Substitutions in a minibinder against a methyltransferase DNA binding domain protein

The target is the methylated-DNA-[protein]-cysteine S-methyltransferase DNA binding domain-containing protein from Actinomycetota.

Target sequence: MVTDTFDTHVAAVLGRLEPGEVVTYGEVAQEAGYPGAARAVGRLLATSDGEFPWWRVVTAQGRLVPGHEVEHARRLRAEGVEVANGKVAFRRARK

Starting binder sequence: PPLSRMQRGLADSFLRELKEEIPGATLAQARRALARFLNEEFGDGGEEDTDESPEDRADFEAFWRDFRDEIEEALRQ

Computed backbone of the complex, before any changes:
Amino acid sequence: MVTDTFDTHVAAVLGRLEPGEVVTYGEVAQEAGYPGAARAVGRLLATSDGEFPWWRVVTAQGRLVPGHEVEHARRLRAEGVEVANGKVAFRRARK
Amino acid sequence: PPLSRMQRGLADSFLRELKEEIPGATLAQARRALARFLNEEFGDGGEEDTDESPEDRADFEAFWRDFRDEIEEALRQ
Repeated sequence: MVTDTFDTHVAAVLGRLEPGEVVTYGEVAQEAGYPGAARAVGRLLATSDGEFPWWRVVTAQGRLVPGHEVEHARRLRAEGVEVANGKVAFRRARK
Repeated sequence: PPLSRMQRGLADSFLRELKEEIPGATLAQARRALARFLNEEFGDGGEEDTDESPEDRADFEAFWRDFRDEIEEALRQ
């Protein structure tokens, strides 16, 4: 695994996200140049100590991070993202 | 190393689902269930044991390594 290059590319994708934008793990992986590496993006976010805007990344179904749904929803709502029933109701387009 | 706060929540959610779906799971069953769980939680409609990227394959092994002690403890209870 090329951790330096992967982590660096994923970090760059995450750094371009604006408040209110929501993307999927697979979209981050594809944008970083690693299509099919959605789980690796998930692990990078899970092992990081809040360094990245992890709350702006959800599953394709809009699911929040298991075990952290309250905090995740709070952060998204603070950015104007609608959250209902533990899921992002719809992804907002870039403003 | 100890699980991060984020990993702790993931592990708790996985173990709750594992016990519901496979009461009395063996360690081998738990390992396969973890792969399925991670695909559901982080996958993007892709699927499964085919076409898995090298990064996702390596990352599963890291998740398994990180979660194994918690899983073994849970299976003992």

All structures and binding outcomes here are computed, not measured.

The first candidate puts Gly9→Ser into helix 1 of the starting binder, which serves as the baseline until a variant improves on it. It is dropped, with worse predicted binding. Neither version has a reliable modelled placement on the target, so contacts cannot explain the loss.

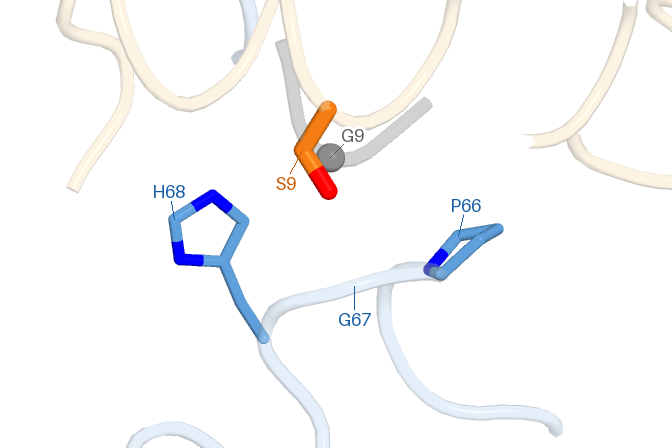
Gly9→Ser, with the old residue in gray, the new side chain in orange and target Pro66, Gly67 and His68 in blue. Throughout, dashed lines are the polar contacts of just the one model drawn; the description keeps to bonds found in a majority of the models.

Consider Glu55→Ile, in helix 3. Predicted affinity is lower than the baseline's. An acid gives way to a branched hydrophobic side chain, but the docking remains too uncertain to show why that hurts.

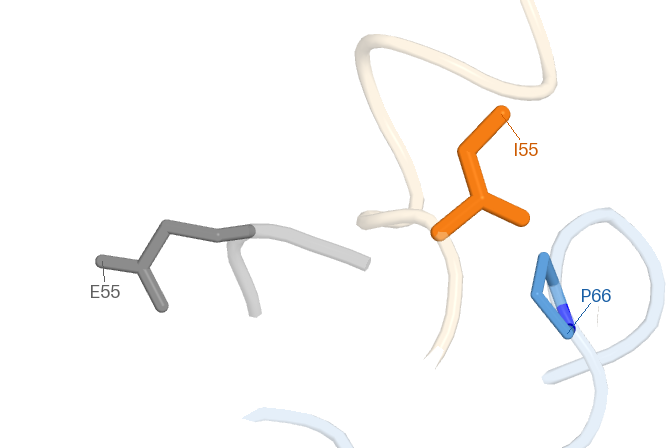
Glu55→Ile with target Pro66, the old binder laid onto the new pose.

In the Gly43→Asn variant, modelled recognition of the target is poorer than in the baseline. This binder loop may need the flexibility of glycine, though without a dependable pose that is only a guess.

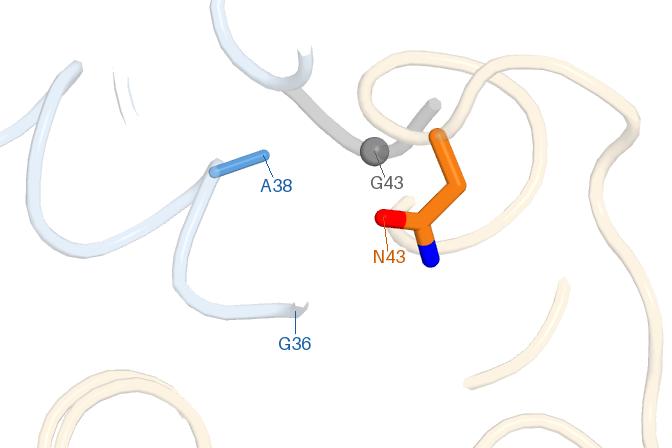
Gly43→Asn with target Gly36 and Ala38.

The Asp56→Arg candidate is dropped, as it is predicted to bind worse. The substitution reverses a charge on helix 3, and no contacts can be assigned with confidence before or after.

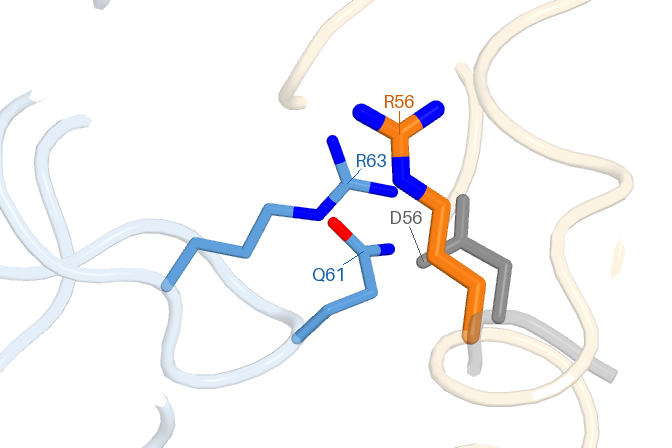
Asp56→Arg with target Gln61 and Arg63, the old binder laid onto the new pose.

Consider Leu10→Ile, in helix 1. Predicted affinity rises, and this becomes the baseline. The binder now takes a credible pose, with Ile10 resting against target Val65 and Pro66. Leucine and isoleucine are alike in size and both hydrophobic, so the benefit probably comes from shape: branching nearer the backbone may fit this target loop better.

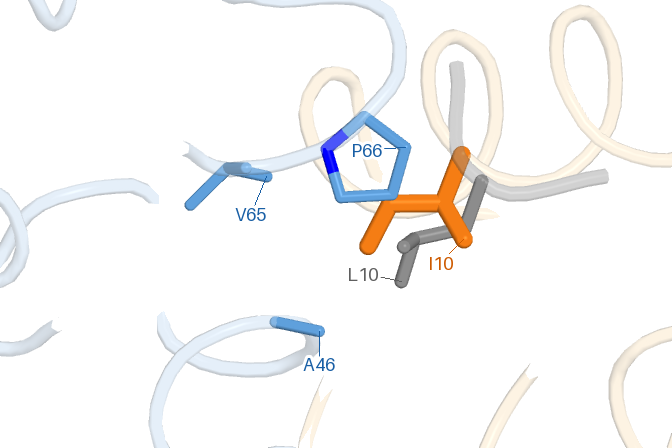
Leu10→Ile with target Ala46, Val65 and Pro66.

In the Asp59→Met variant, computed recognition is about equal to the baseline's. Asp59, on helix 3, lies against target Arg39 and Ala40. Methionine keeps those contacts and reaches target Arg43 as well, but the longer, neutral side chain brings no net benefit and is not kept.

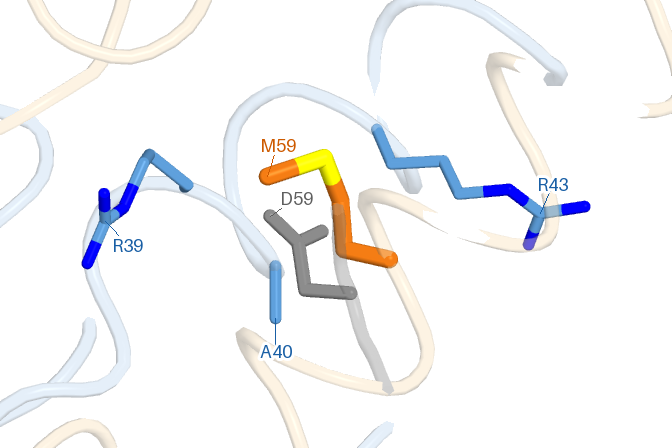
Asp59→Met with target Arg39, Ala40 and Arg43.

The Glu41→Asn candidate is a keeper, predicted to bind better, and the substitution joins Ile10 in the baseline. Glu41, on helix 2, forms a salt bridge with target Arg63 and touches target Pro66. Asparagine retains the proline contact but loses the bridge, while binder Arg65 comes close to the similarly charged target Arg43. Both changes look unfavorable, so the contacts do not explain the gain.

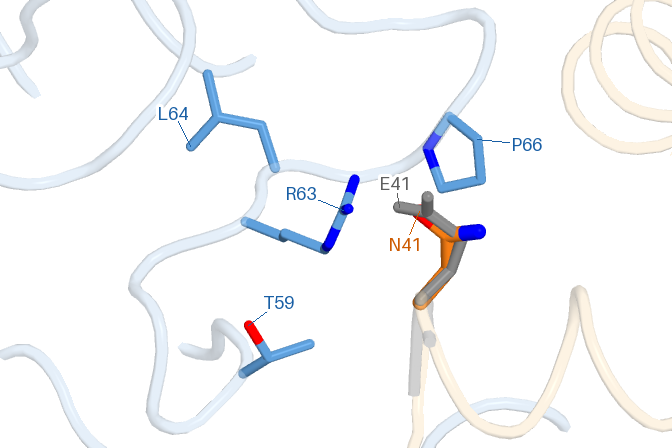
Glu41→Asn with target Thr59, Arg63, Leu64 and Pro66.

Consider Arg57→Gln, in helix 3. Predicted affinity is essentially unchanged, and the baseline stands. Arginine only grazes target Arg39, and glutamine has no lasting contact. Elsewhere, binder Asp44 meets target Gly26, and the backbone of binder Glu40 loses its hydrogen bond to target Arg63. Position 57 appears peripheral.

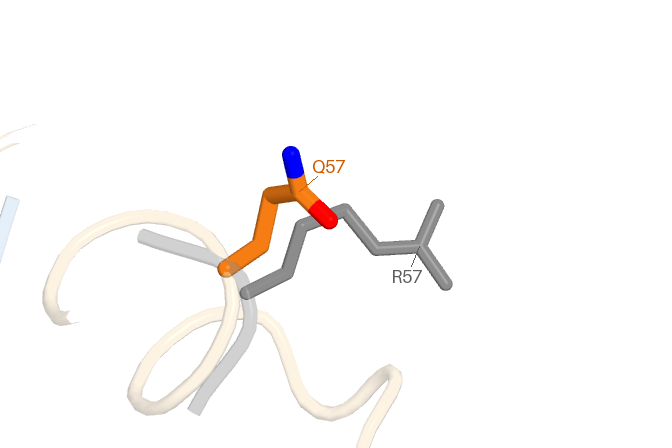
Arg57→Gln, with no target residue near enough to draw.

In the Gln7→Met variant, modelled recognition roughly matches the baseline, so Gln7 stays. Either side chain on helix 1 sits against target Ala46 and Thr47, suggesting that this contact does not need the amide. The bond from the binder's Glu40 backbone to target Arg63 again disappears without evident cost.

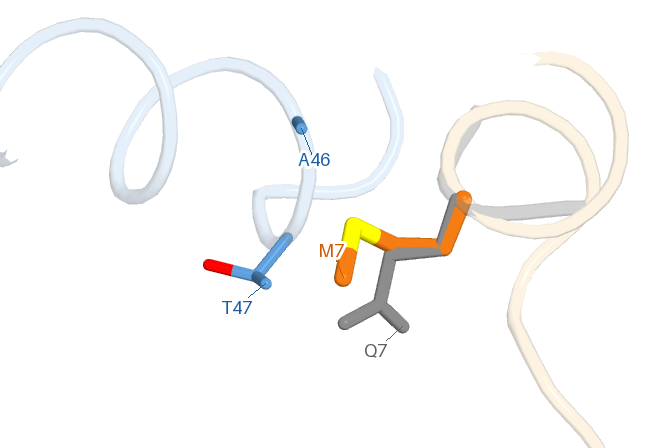
Gln7→Met with target Ala46 and Thr47.

The Asp51→Ser candidate shows no real gain or loss in predicted binding and is set aside. Neither residue at this loop position holds a contact with the target. Binder Asn41 picks up a hydrogen bond to target Arg63, to little effect.

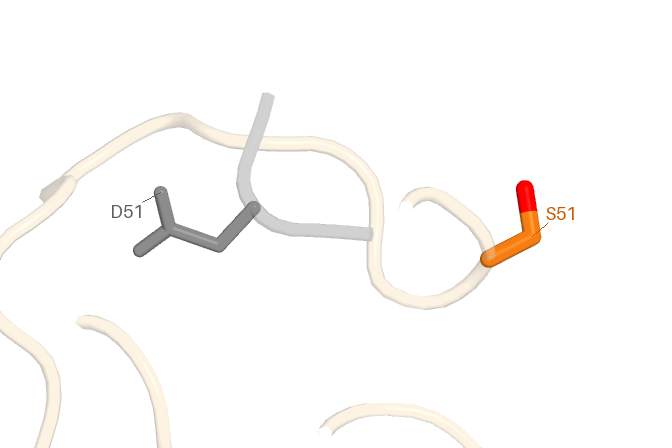
Asp51→Ser, the old binder laid onto the new pose, with no target residue near enough to draw.

Consider Asp59→Ala. Predicted affinity is raised greatly, and Ala59 enters the baseline alongside Ile10 and Asn41. Aspartate by now contacts target Arg39, Ala40 and Arg43, whereas alanine touches only Ala40 and Arg43. Along the same binder helix, Glu55 gains contact with target Phe6, and Phe63 with target Ala46. Hydrogen bonds from the backbones of binder Glu40 and Asp56, to target Arg63 and Arg39 respectively, are lost.

Methionine also removes the charge here without helping, although on an earlier baseline. Small size is therefore the likelier explanation: a methyl group may let helix 3 settle against the target so that its neighbors pack better.

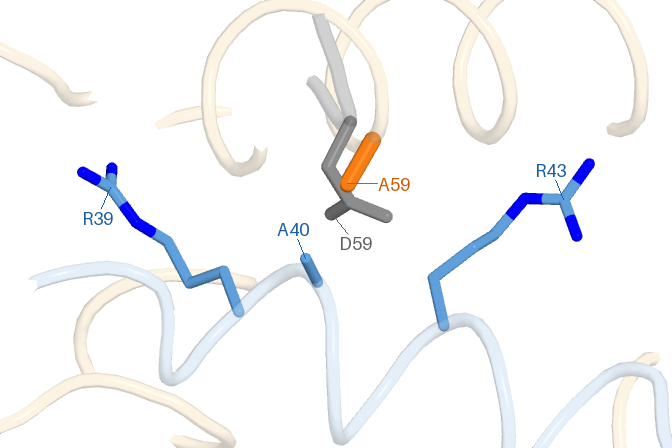
Asp59→Ala with target Arg39, Ala40 and Arg43.

In the Asp44→Glu variant, computed recognition stays level with the baseline, which is retained. The loop aspartate brushes target Gly26, Ala38 and Ala60. The longer glutamate sits more fully against Gly26 and Ala38, but this extra packing seems to be worth little.

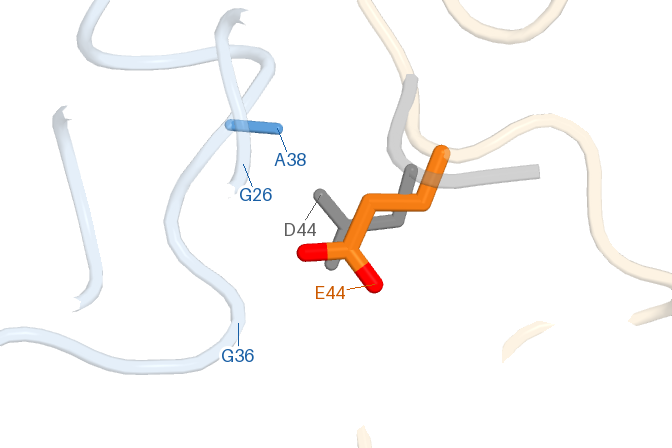
Asp44→Glu with target Gly26, Gly36 and Ala38.

The Arg5→Ser candidate neither gains nor loses appreciably in predicted binding and is not carried forward. Serine gives up the salt bridge from helix 1 to target Glu71, while its backbone still hydrogen bonds to target His68. The bridge appears dispensable, as ion pairs open to water often are.

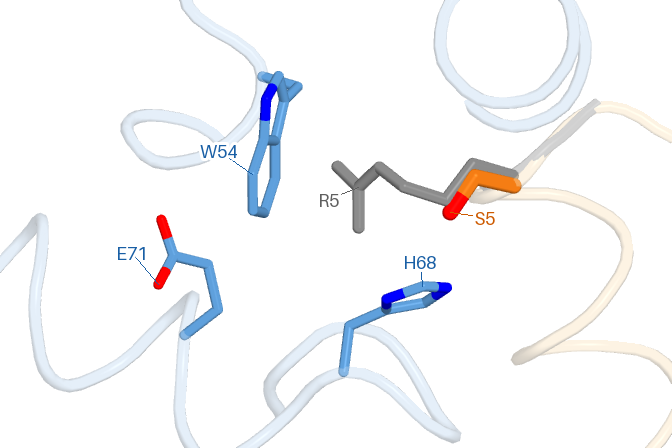
Arg5→Ser with target Trp54, His68 and Glu71.

Consider Glu52→Ile, in the loop before helix 3. Expected affinity is about the same, so Glu52 remains. Its salt bridge with target Arg39 gives way to a glancing isoleucine contact. Binder Asn39 gains a hydrogen bond to that arginine, which may compensate.

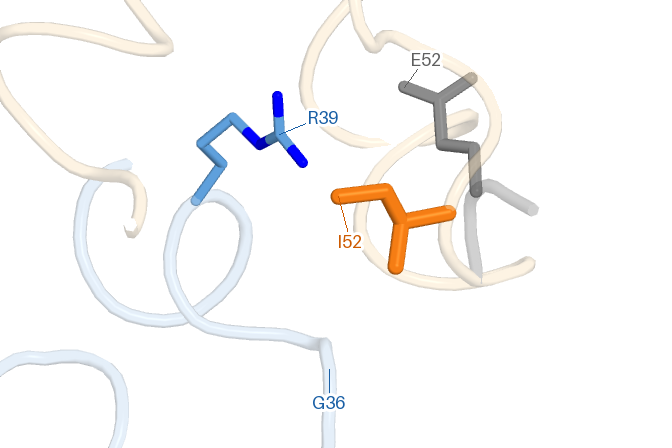
Glu52→Ile with target Gly36 and Arg39.

In the Asn39→Ile variant, modelled recognition is on a par with the baseline, and the substitution is left out. Asparagine on helix 2 scarcely reaches target Arg39, while isoleucine packs against it, and binder Asp44 settles onto target Ala38. Once more, added contact in this area brings no clear advantage.

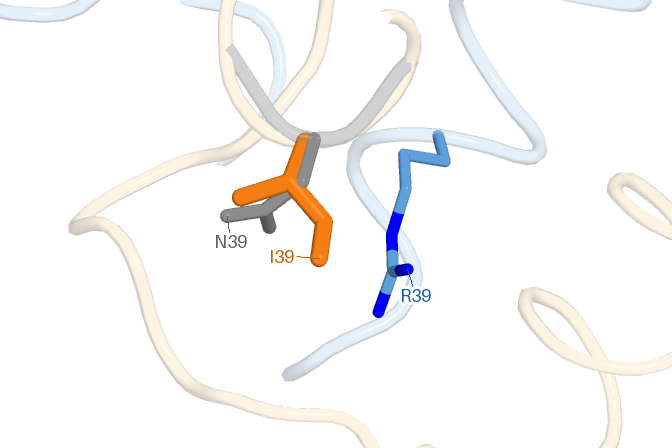
Binder Asn39→Ile with target Arg39.

The Ser13→Ala candidate offers no clear change in predicted binding, and Ser13 stays. Both residues lean on target Pro66 from helix 1, so the hydroxyl seems to contribute little.

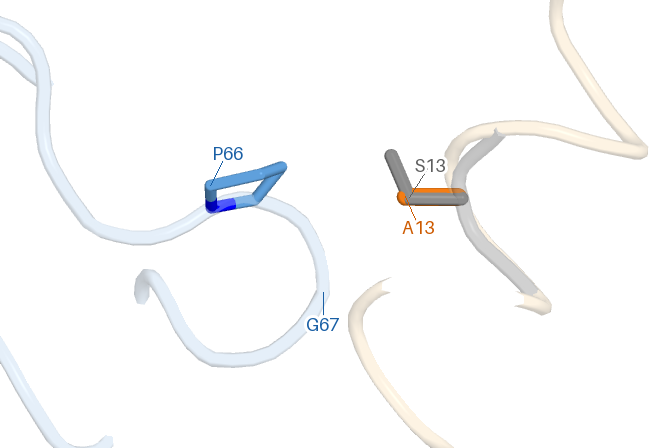
Ser13→Ala with target Pro66 and Gly67.

Consider Met6→Trp, in helix 1. Predicted affinity falls far below the baseline's, and the candidate is dropped. Methionine nestles among target Ala46, Trp54 and His68, with its backbone hydrogen bonded to His68. Tryptophan keeps all of this and adds target Val65. However, binder Gln7 loses target Ala46 and binder Glu52 loses its salt bridge to target Arg39, while the backbone of binder Ala62 gains a hydrogen bond to target Arg43. These scattered changes suggest that the bulky, rigid ring shifts the whole binder out of its preferred seat.

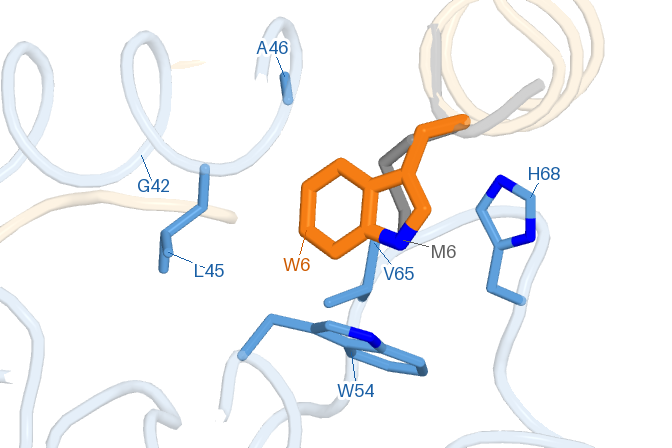
Met6→Trp with target Gly42, Leu45, Ala46, Trp54, Val65 and His68.

The best design overall is Leu10→Ile/Glu41→Asn/Asp59→Ala. It has a confidently modelled interface and is predicted to bind far better than the start.

Final binder sequence: PPLSRMQRGIADSFLRELKEEIPGATLAQARRALARFLNENFGDGGEEDTDESPEDRAAFEAFWRDFRDEIEEALRQ

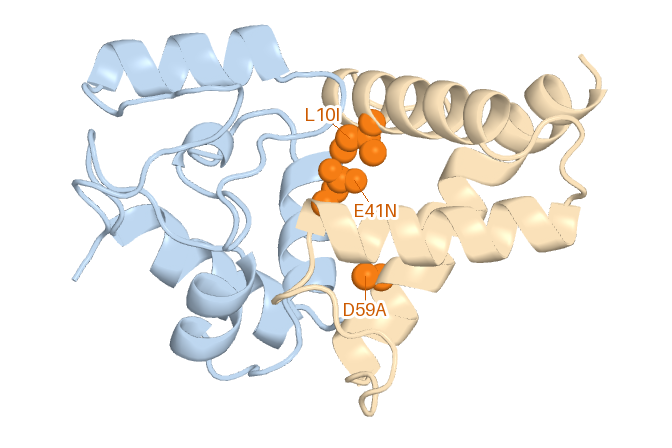
The final complex, with the target in pale blue, the binder in pale orange and the Leu10→Ile/Glu41→Asn/Asp59→Ala side chains as orange spheres.

The predictions favor a binder that fits closely against two parts of this target. One is the loop from Arg63 to His68, together with nearby Ala46 and Trp54. Here the binder does best with flexible methionine at position 6, β-branched isoleucine at 10 and neutral asparagine at 41, which hydrogen bonds to target Arg63 in the final model. Binder Ser13, Phe37 and Phe42 complete the packing around target Pro66, though the phenylalanines are untested.

The other is the target helix carrying Arg39, Ala40 and Arg43, where the models favor a small alanine at binder position 59, with Phe63 packing nearby. Binder Glu52 and Asp56 pair with target Arg39, and binder Asp66 with target Arg43. In hindsight, that positive surface may explain why arginine fares poorly at 56. Binder positions 5, 7, 13, 39, 44, 51, 52 and 57 each tolerate the replacement tried.

The predictions argue most strongly against tryptophan at 6. With less structural support, they also argue against serine at 9, asparagine at 43, isoleucine at 55 and arginine at 56. Overall, they favor side chains of suitable size and shape at 6, 10, 41 and 59 over ones that merely add contacts or salt bridges.